# Designing a minibinder against a bacterial glutaredoxin domain

An arginine projects from a loop of the target, a bacterial glutaredoxin domain-containing protein, offering both a charged tip and a long stem to pack against. A lysine follows it, and nearby lie a helix and a patch of nonpolar side chains. All structures and binding outcomes described here are computed predictions, not measurements.

Target sequence: MGKIVIYGKDGWPYTQEAREALGPDAEYHDVIKDGLRLTEMLTWSGGTRKVPVIIRDGEASIGWEGGT

Starting minibinder, 93 residues: NSKKEVLKEIEKIAEEVFAKAVKAGKPKKLSPGEIAILAFVFEYFPDDDDGGDYSNKDYEKELKKLDKIAKNDPDGKKALKKLKKKVKKYLAQ

The two are predicted to dock like this:
């Protein structure tokens, strides 16, 4: 199983749900608190400003179960 | 002239800053001012909604913080000049 990265913002329900579902081993970055991670997220997402953005197996998905 | 039209102009400024970051085909280090501008637009102008719970004074206060961050940052200053014009127009709607 490859490494999972979650870009999101603290307190956002869909970010919270993604973190709970994917577990504590997923690497999490709050893009409001860390602007460099925000630029990483935008590079993956192609410029969308919606969270969460989840990187799994080298592929980005936007949202959690359709929710952003 | 609507708030939604001005919001799209603000989003375009953020897109231009972001496009600079990917121009070389690799992760590109944006200046501190450019990073701060992206974070500002992300938080204060959410993608599919209004400006949230921020007052006009909150927006103005954040723009002053951006001025300080971009003080010695030519790329940040250039983007910030454009952003301030559009934010002022947005708040006047």
């Amino acid at each position: 199983m490859g490494k999972i990265v979650i870009y999101g913002k603290d307190g956002w329900p869909y970010t919270q749900e993604a973190r709970e579902a994917l577990g504590p081993d997923a690497e999490y970055h709050d893009v409001i608190k860390d602007g460099l991670r925000l630029t990483e997220m935008l590079t993956w997402s192609g410029g969308t400003r919606k969270v969460p953005v989840i990187i799994r197996d080298g592929e980005a998905s936007i949202g959690w179960e359709g929710g952003t | 002239n609507s708030k939604k039209e001005v919001l799209k102009e603000i989003e375009k400024i953020a897109e231009e800053v972001f496009a600079k970051a990917v121009k070389a085909g690799k992760p590109k280090k944006l200046s501190p001012g450019e990073i701060a501008i992206l974070a500002f637009v992300f938080e204060y102008f959410p993608d599919d909604d209004d400006g949230g719970d921020y007052s006009n004074k909150d927006y103005e206060k954040e723009l002053k913080k951006l001025d300080k961050i971009a003080k010695n940052d030519p790329d940040g200053k250039k983007a910030l000049k454009k952003l301030k014009k559009k934010v002022k127009k947005y708040l006047a709607q």

At the start, the binder's first helix pairs E11 with target R49 and lays F18 over target L42, T43, G46 and G47. On the second helix, I35 meets target G35, V41 rests against target R49, and F42 sits among target V31, I32, L38, M41, R49 and V51. The binder loop that follows brings F45, D47 and D48 to target R49 and K50.

Every change is to the binder, and each step starts from the best design so far and is compared with it.

## The second helix and the loop after it

Step 1, A39R, gives neither a better nor a poorer predicted binder. The alanine on the second helix only grazes target L38, while the longer arginine reaches target I32. That added contact brings no evident benefit, and alanine stays.

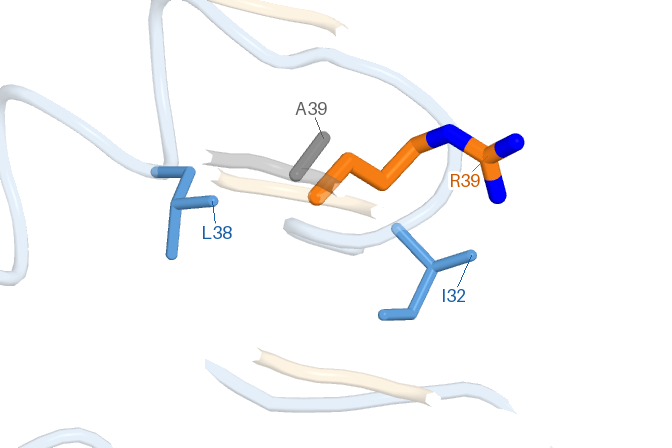
A39R is shown near target I32 and L38, with the old side chain in gray, the new one in orange and target residues in blue. These views use one predicted model apiece and draw its polar contacts as dashes; only those that persist from model to model count as bonds in the text.

With L38I in step 2, predicted binding is about the same. The binder's leucine lightly brushes target L38, T39 and L42. Isoleucine settles against target L38 and binder L30 meets target T39, but binder D47 stops packing against target R49 and K50. The gains and losses may cancel, and the change is not kept.

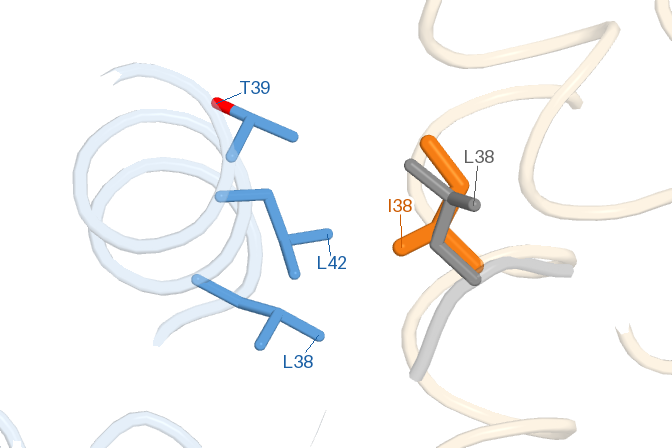
Binder change L38I is shown with target L38, T39 and L42.

Step 3 makes F45V, and the result is a comparable predicted binder. This loop position hydrogen-bonds to target R49 through its backbone, which valine does too, so the ring seems dispensable. Binder D47 gains a salt bridge to target K50, while it and binder E11 lose packing contacts. F45 remains.

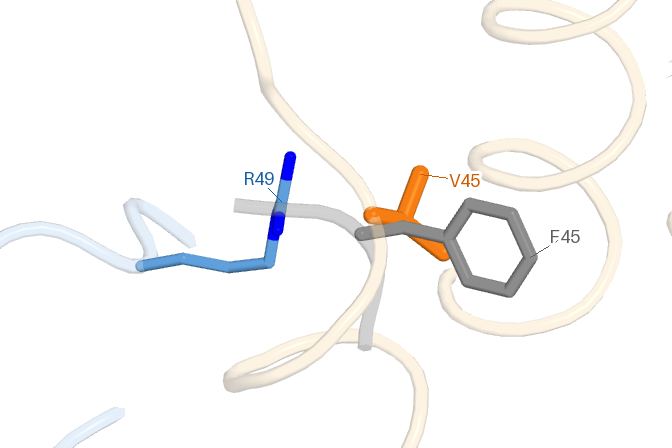
F45V is shown beside target R49.

E43D, in step 4, leaves predicted binding level. The glutamate on the second helix scarcely reaches target I32, whereas aspartate lies against it, and binder D47 loses its packing on target K50. A shorter acid is evidently tolerated, but it is not adopted.

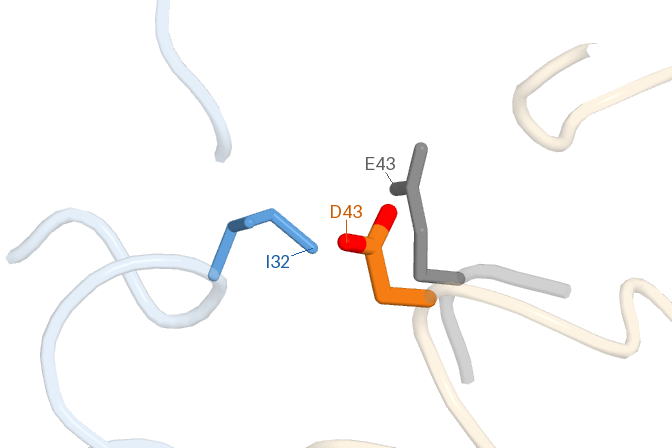
E43D is shown beside target I32.

In step 5, D47N yields a similar predicted binder and is set aside. The loop aspartate lies against target R49 and K50 and forms a salt bridge with the arginine. Asparagine has much the same shape without the charge, but the variant cannot be placed reliably, so contacts do not explain the tie.

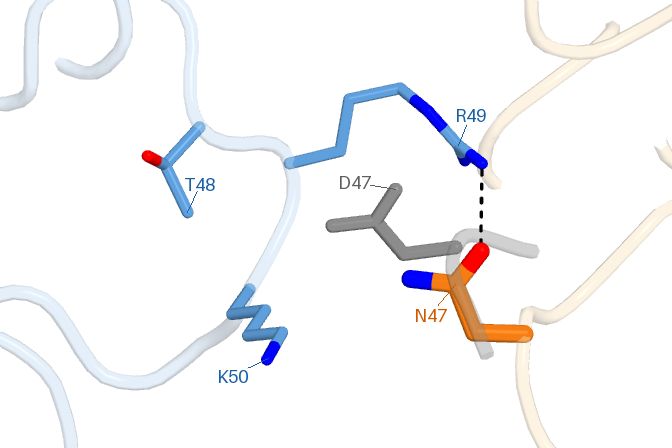
D47N is shown with target T48, R49 and K50.

Step 6 tries D47V, again with no real shift in predicted binding. Valine cannot form a salt bridge, which suggests that the charge here is not essential, although this variant's placement is also uncertain. The starting sequence is still the best design so far.

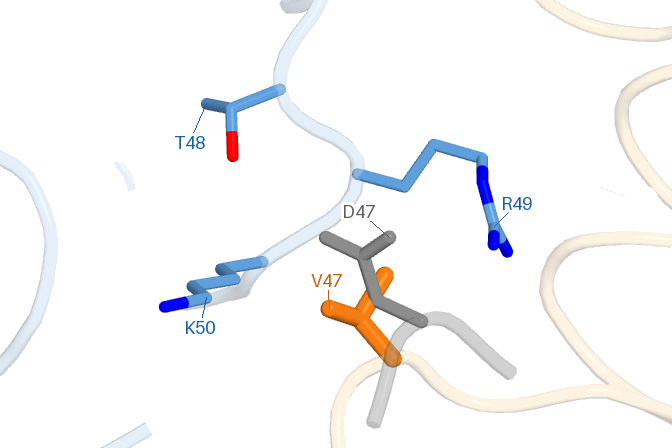
D47V is shown with target T48, R49 and K50.

## Both helices along the target helix

Step 7 combines E11L, F18T and L38V into a poorer predicted binder, which is dropped. The changes remove an acid paired with target R49, take away the ring covering target L42 and its neighbors, and shorten a side chain facing the target helix. No dependable arrangement of the complex emerges, and the blame cannot be assigned to any one change.

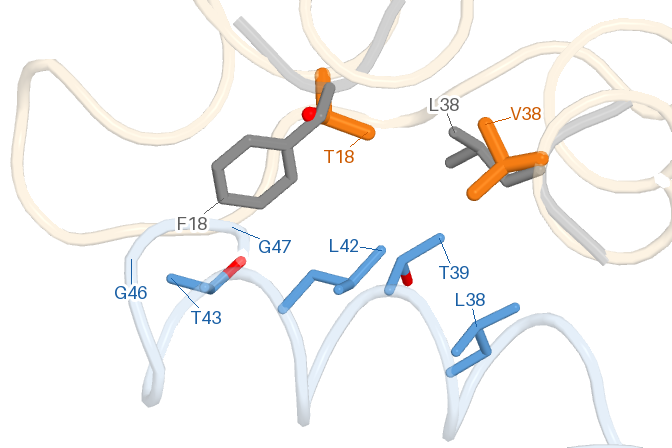
F18T and L38V are laid onto the earlier design's pose, with target L38, T39, L42, T43, G46 and G47.

V22K, step 8, makes no appreciable difference to predicted binding. Neither valine nor lysine holds a steady contact with the target from this first-helix position, which probably explains why a new charge matters so little. Binder D47 loses its packing against target K50, and V22 is retained.

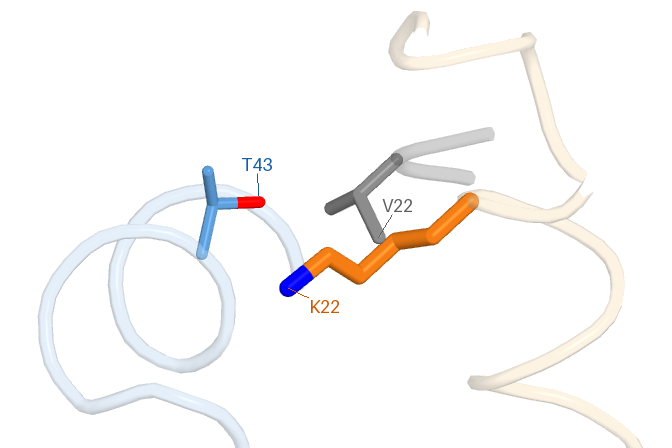
V22K is shown with target T43.

Step 9 introduces A39T and produces a better predicted binder, now the best design so far. Where alanine skims target L38, threonine packs against target I32. Arginine reaches the same residue in step 1 without benefit, so contact alone is not the explanation. A compact, uncharged side chain may simply fit this nonpolar spot at lower cost.

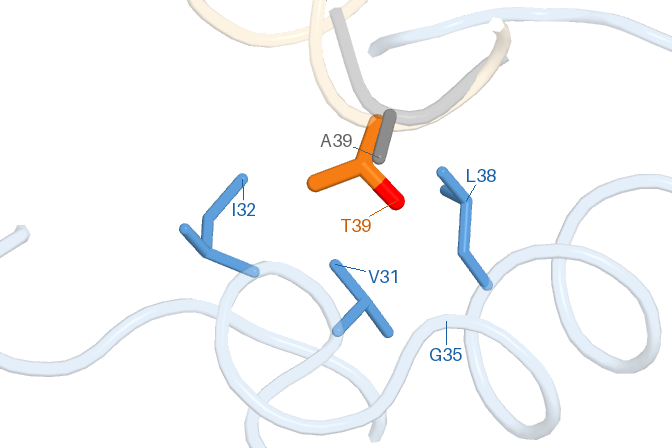
A39T is shown among target V31, I32, G35 and L38.

After F18Y in step 10, the design is an equivalent predicted binder. Phenylalanine now covers target L42 and T43, while tyrosine covers target L42 and G47, and binder D48 gains a salt bridge to target K50. The hydroxyl appears to be accommodated without adding much, so F18 stays.

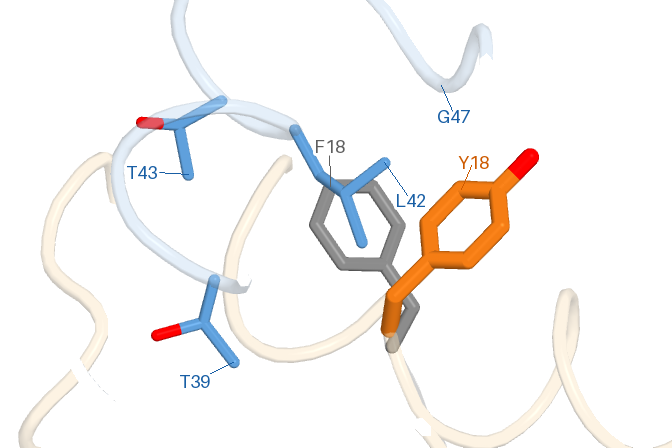
F18Y is shown with target T39, L42, T43 and G47.

Step 11, L38F, makes a poorer predicted binder and is not carried forward. The binder's leucine is in only light contact with target L38 and T39, and the phenylalanine variant has no reliable placement. Since isoleucine is tolerated here, a rigid ring may be too bulky for the space between the helices.

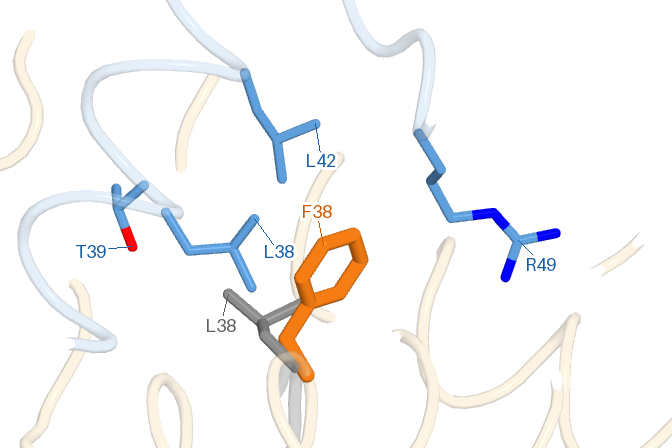
Binder change L38F is shown with target L38, T39, L42 and R49.

## Around the target's basic residues

In step 12, D47Y leaves the design about as good a predicted binder as before. At this stage the aspartate packs and forms a salt bridge with target K50. Tyrosine instead lies along target R49 and K50, and binder E43 loses its salt bridge to target K9. Packing may make up for the lost charge pairing, but D47 is kept.

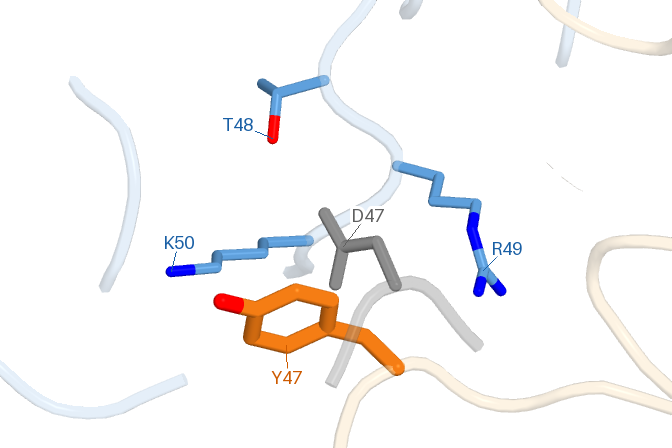
D47Y is shown with target T48, R49 and K50.

E43L follows in step 13, giving a poorer predicted binder that is discarded. The glutamate forms a salt bridge with target K9 in this design, which leucine cannot replace. That loss or the shape of leucine could be responsible, but the variant's position on the target is too uncertain to tell.

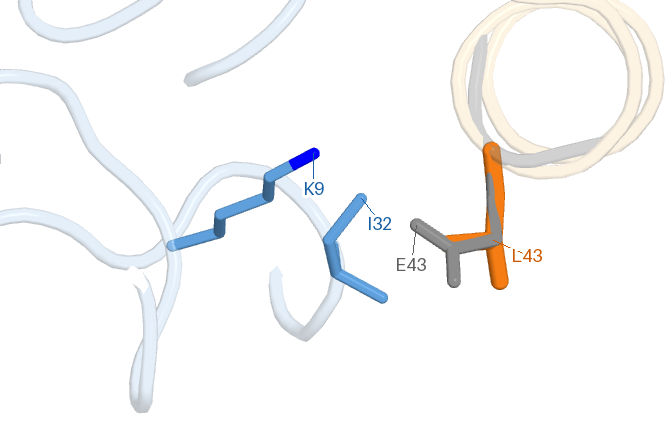
E43L is shown with target K9 and I32.

Step 14 brings E11Q, E15D and P27T together, making a better predicted binder, and all three are carried forward. The first helix's salt bridge to target R49 moves along by one turn: Q11 only brushes the arginine, while D15 pairs with it from a position that had no steady contact. In a binder loop, T27 gives up proline's faint touch on target T43.

Elsewhere, binder E43 gains packing against target I32, and the backbone of binder F45 loses its hydrogen bond to target R49. The relocated acid may meet the arginine at a more favorable angle, though no variant separates the three changes.

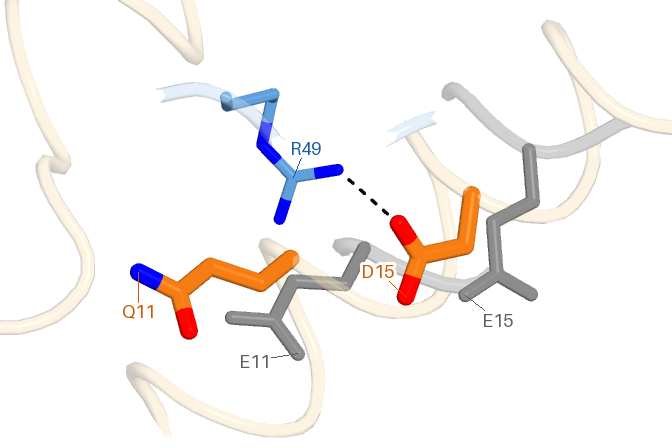
E11Q and E15D are shown around target R49.

## The nonpolar patch and its edges

Step 15 applies D15F, K26R and T39L, and the outcome is a far poorer predicted binder. D15F removes the acid paired with target R49, T39L enlarges a side chain lying against target I32, and K26R alters a loop residue with no steady contact. Lost charge pairing and crowding are both plausible causes, but the complex is not modelled with confidence and neither is isolated. None of the changes is kept.

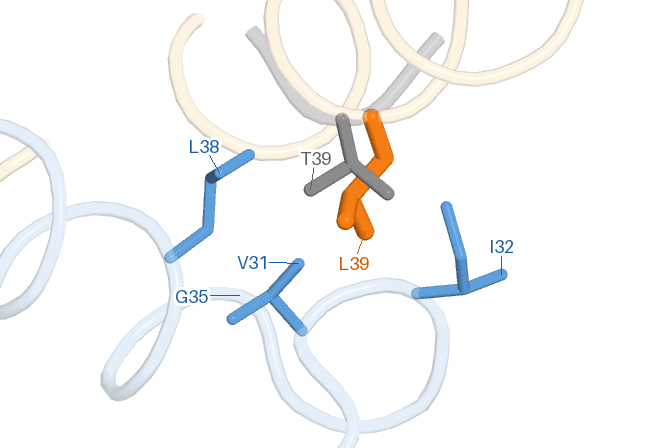
Binder change T39L is shown among target V31, I32, G35 and L38.

With F18L in step 16, the design becomes a better predicted binder and the best design so far. The ring spans target L42, T43 and G47, whereas leucine rests on target L42 alone. Meanwhile binder Q11 packs against target R49, binder L38 meets target T39, and binder D47 hydrogen-bonds to the backbone of target R49, although binder T39 loses its packing on target I32. A smaller nonpolar side chain may let the rest of the interface settle.

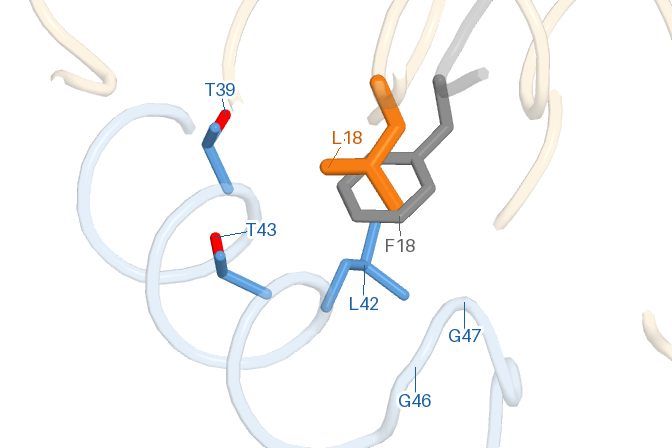
F18L is shown with target T39, L42, T43, G46 and G47.

I35T, step 17, results in a poorer predicted binder. Isoleucine on the second helix covers target G35 and L36, while threonine keeps only the glycine contact. Glycine leaves an open surface on the target helix, and the shorter, more polar threonine probably covers that area less well. I35 stays.

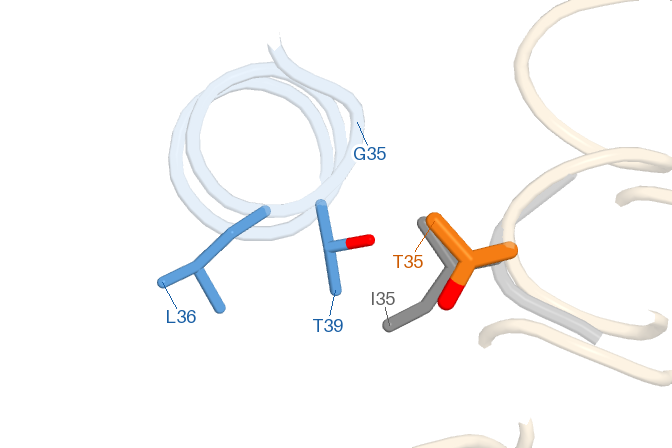
I35T is shown with target G35, L36 and T39.

Step 18 makes E43V, which gives a better predicted binder and is carried forward. Glutamate packs against target I32 and valine hardly reaches it, so the contacts do not explain the gain. Unlike in step 13, the glutamate has no salt bridge to target K9, and removing an unpaired charge beside a nonpolar residue may help. Valine is also smaller than the leucine tried there.

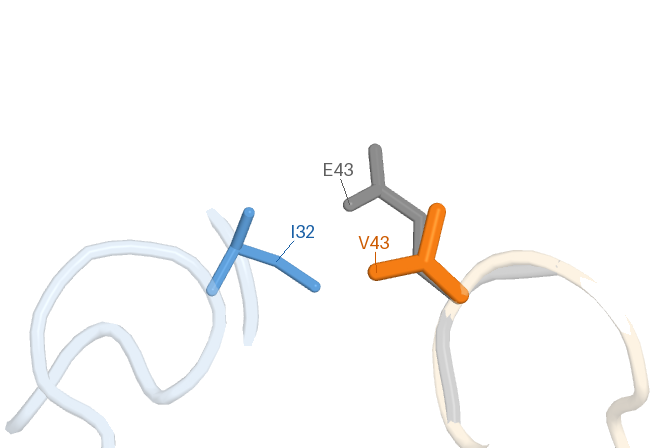
E43V is shown beside target I32.

In step 19, L18Y, F42L and D47F make a far poorer predicted binder, and all are dropped. Y18 keeps the contact with target L42, hydrogen-bonds to its backbone and reaches target G47. Leucine at binder position 42 holds on to target I32, R49 and V51 and gains a backbone hydrogen bond to target K9, but loses target V31 and L38. F47 lies against target K50 and gives up all of the aspartate's contacts with target R49.

Binder Q11 trades packing for hydrogen bonds to target R49, which binder A14 now also meets. Binder I35 loses target L36, and binder L38 loses target T39. Aromatic residues are tolerated at positions 18 and 47 in earlier designs, so suspicion falls on the loss of the F42 ring, but that change is never tested alone.

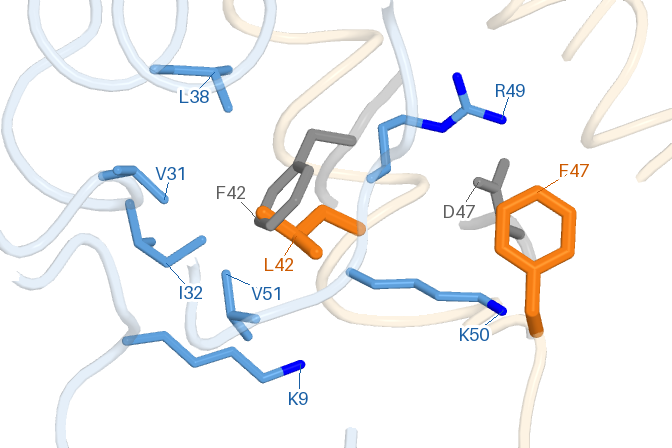
F42L and D47F are shown with target K9, V31, I32, L38, R49, K50 and V51.

## The whole interface

The best design overall comes from step 18 and carries E11Q, E15D, F18L, P27T, A39T and E43V. It is a far better predicted binder than the starting design, and its interface is modelled with confidence.

Final sequence: NSKKEVLKEIQKIADEVLAKAVKAGKTKKLSPGEIAILTFVFVYFPDDDDGGDYSNKDYEKELKKLDKIAKNDPDGKKALKKLKKKVKKYLAQ

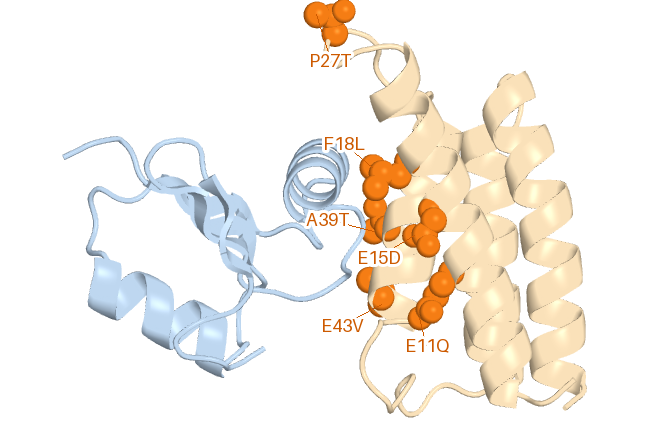
The final complex is shown with the target in pale blue, the binder in pale orange and the side chains that differ from the start as orange spheres.

The predictions favor a nonpolar binder face next to polar partners for target R49. Binder F42 anchors that face, with its ring among target V31, I32, L38, R49 and V51. Aliphatic side chains line the target helix: binder L18 on target L42, binder I35 on target G35 and L36, and binder L38 on target T39 and L42. Near target I32, small branched residues fare best, with threonine at binder position 39 and valine at 43.

Around target R49, the favored arrangement has binder Q11 packing alongside, D15 supplying a salt bridge, and D47 engaging both the arginine's charge and its backbone while resting on target K50. Position 47 appears forgiving, since asparagine, valine and tyrosine each leave predicted binding about the same.

The predictions argue against an aromatic ring at binder position 38, a small polar residue at 35, and leucine at 43 while the glutamate there pairs with target K9. With less certainty, because the evidence comes from combined changes, they also discourage shrinking binder F42 or leaving the first helix without an acid for target R49.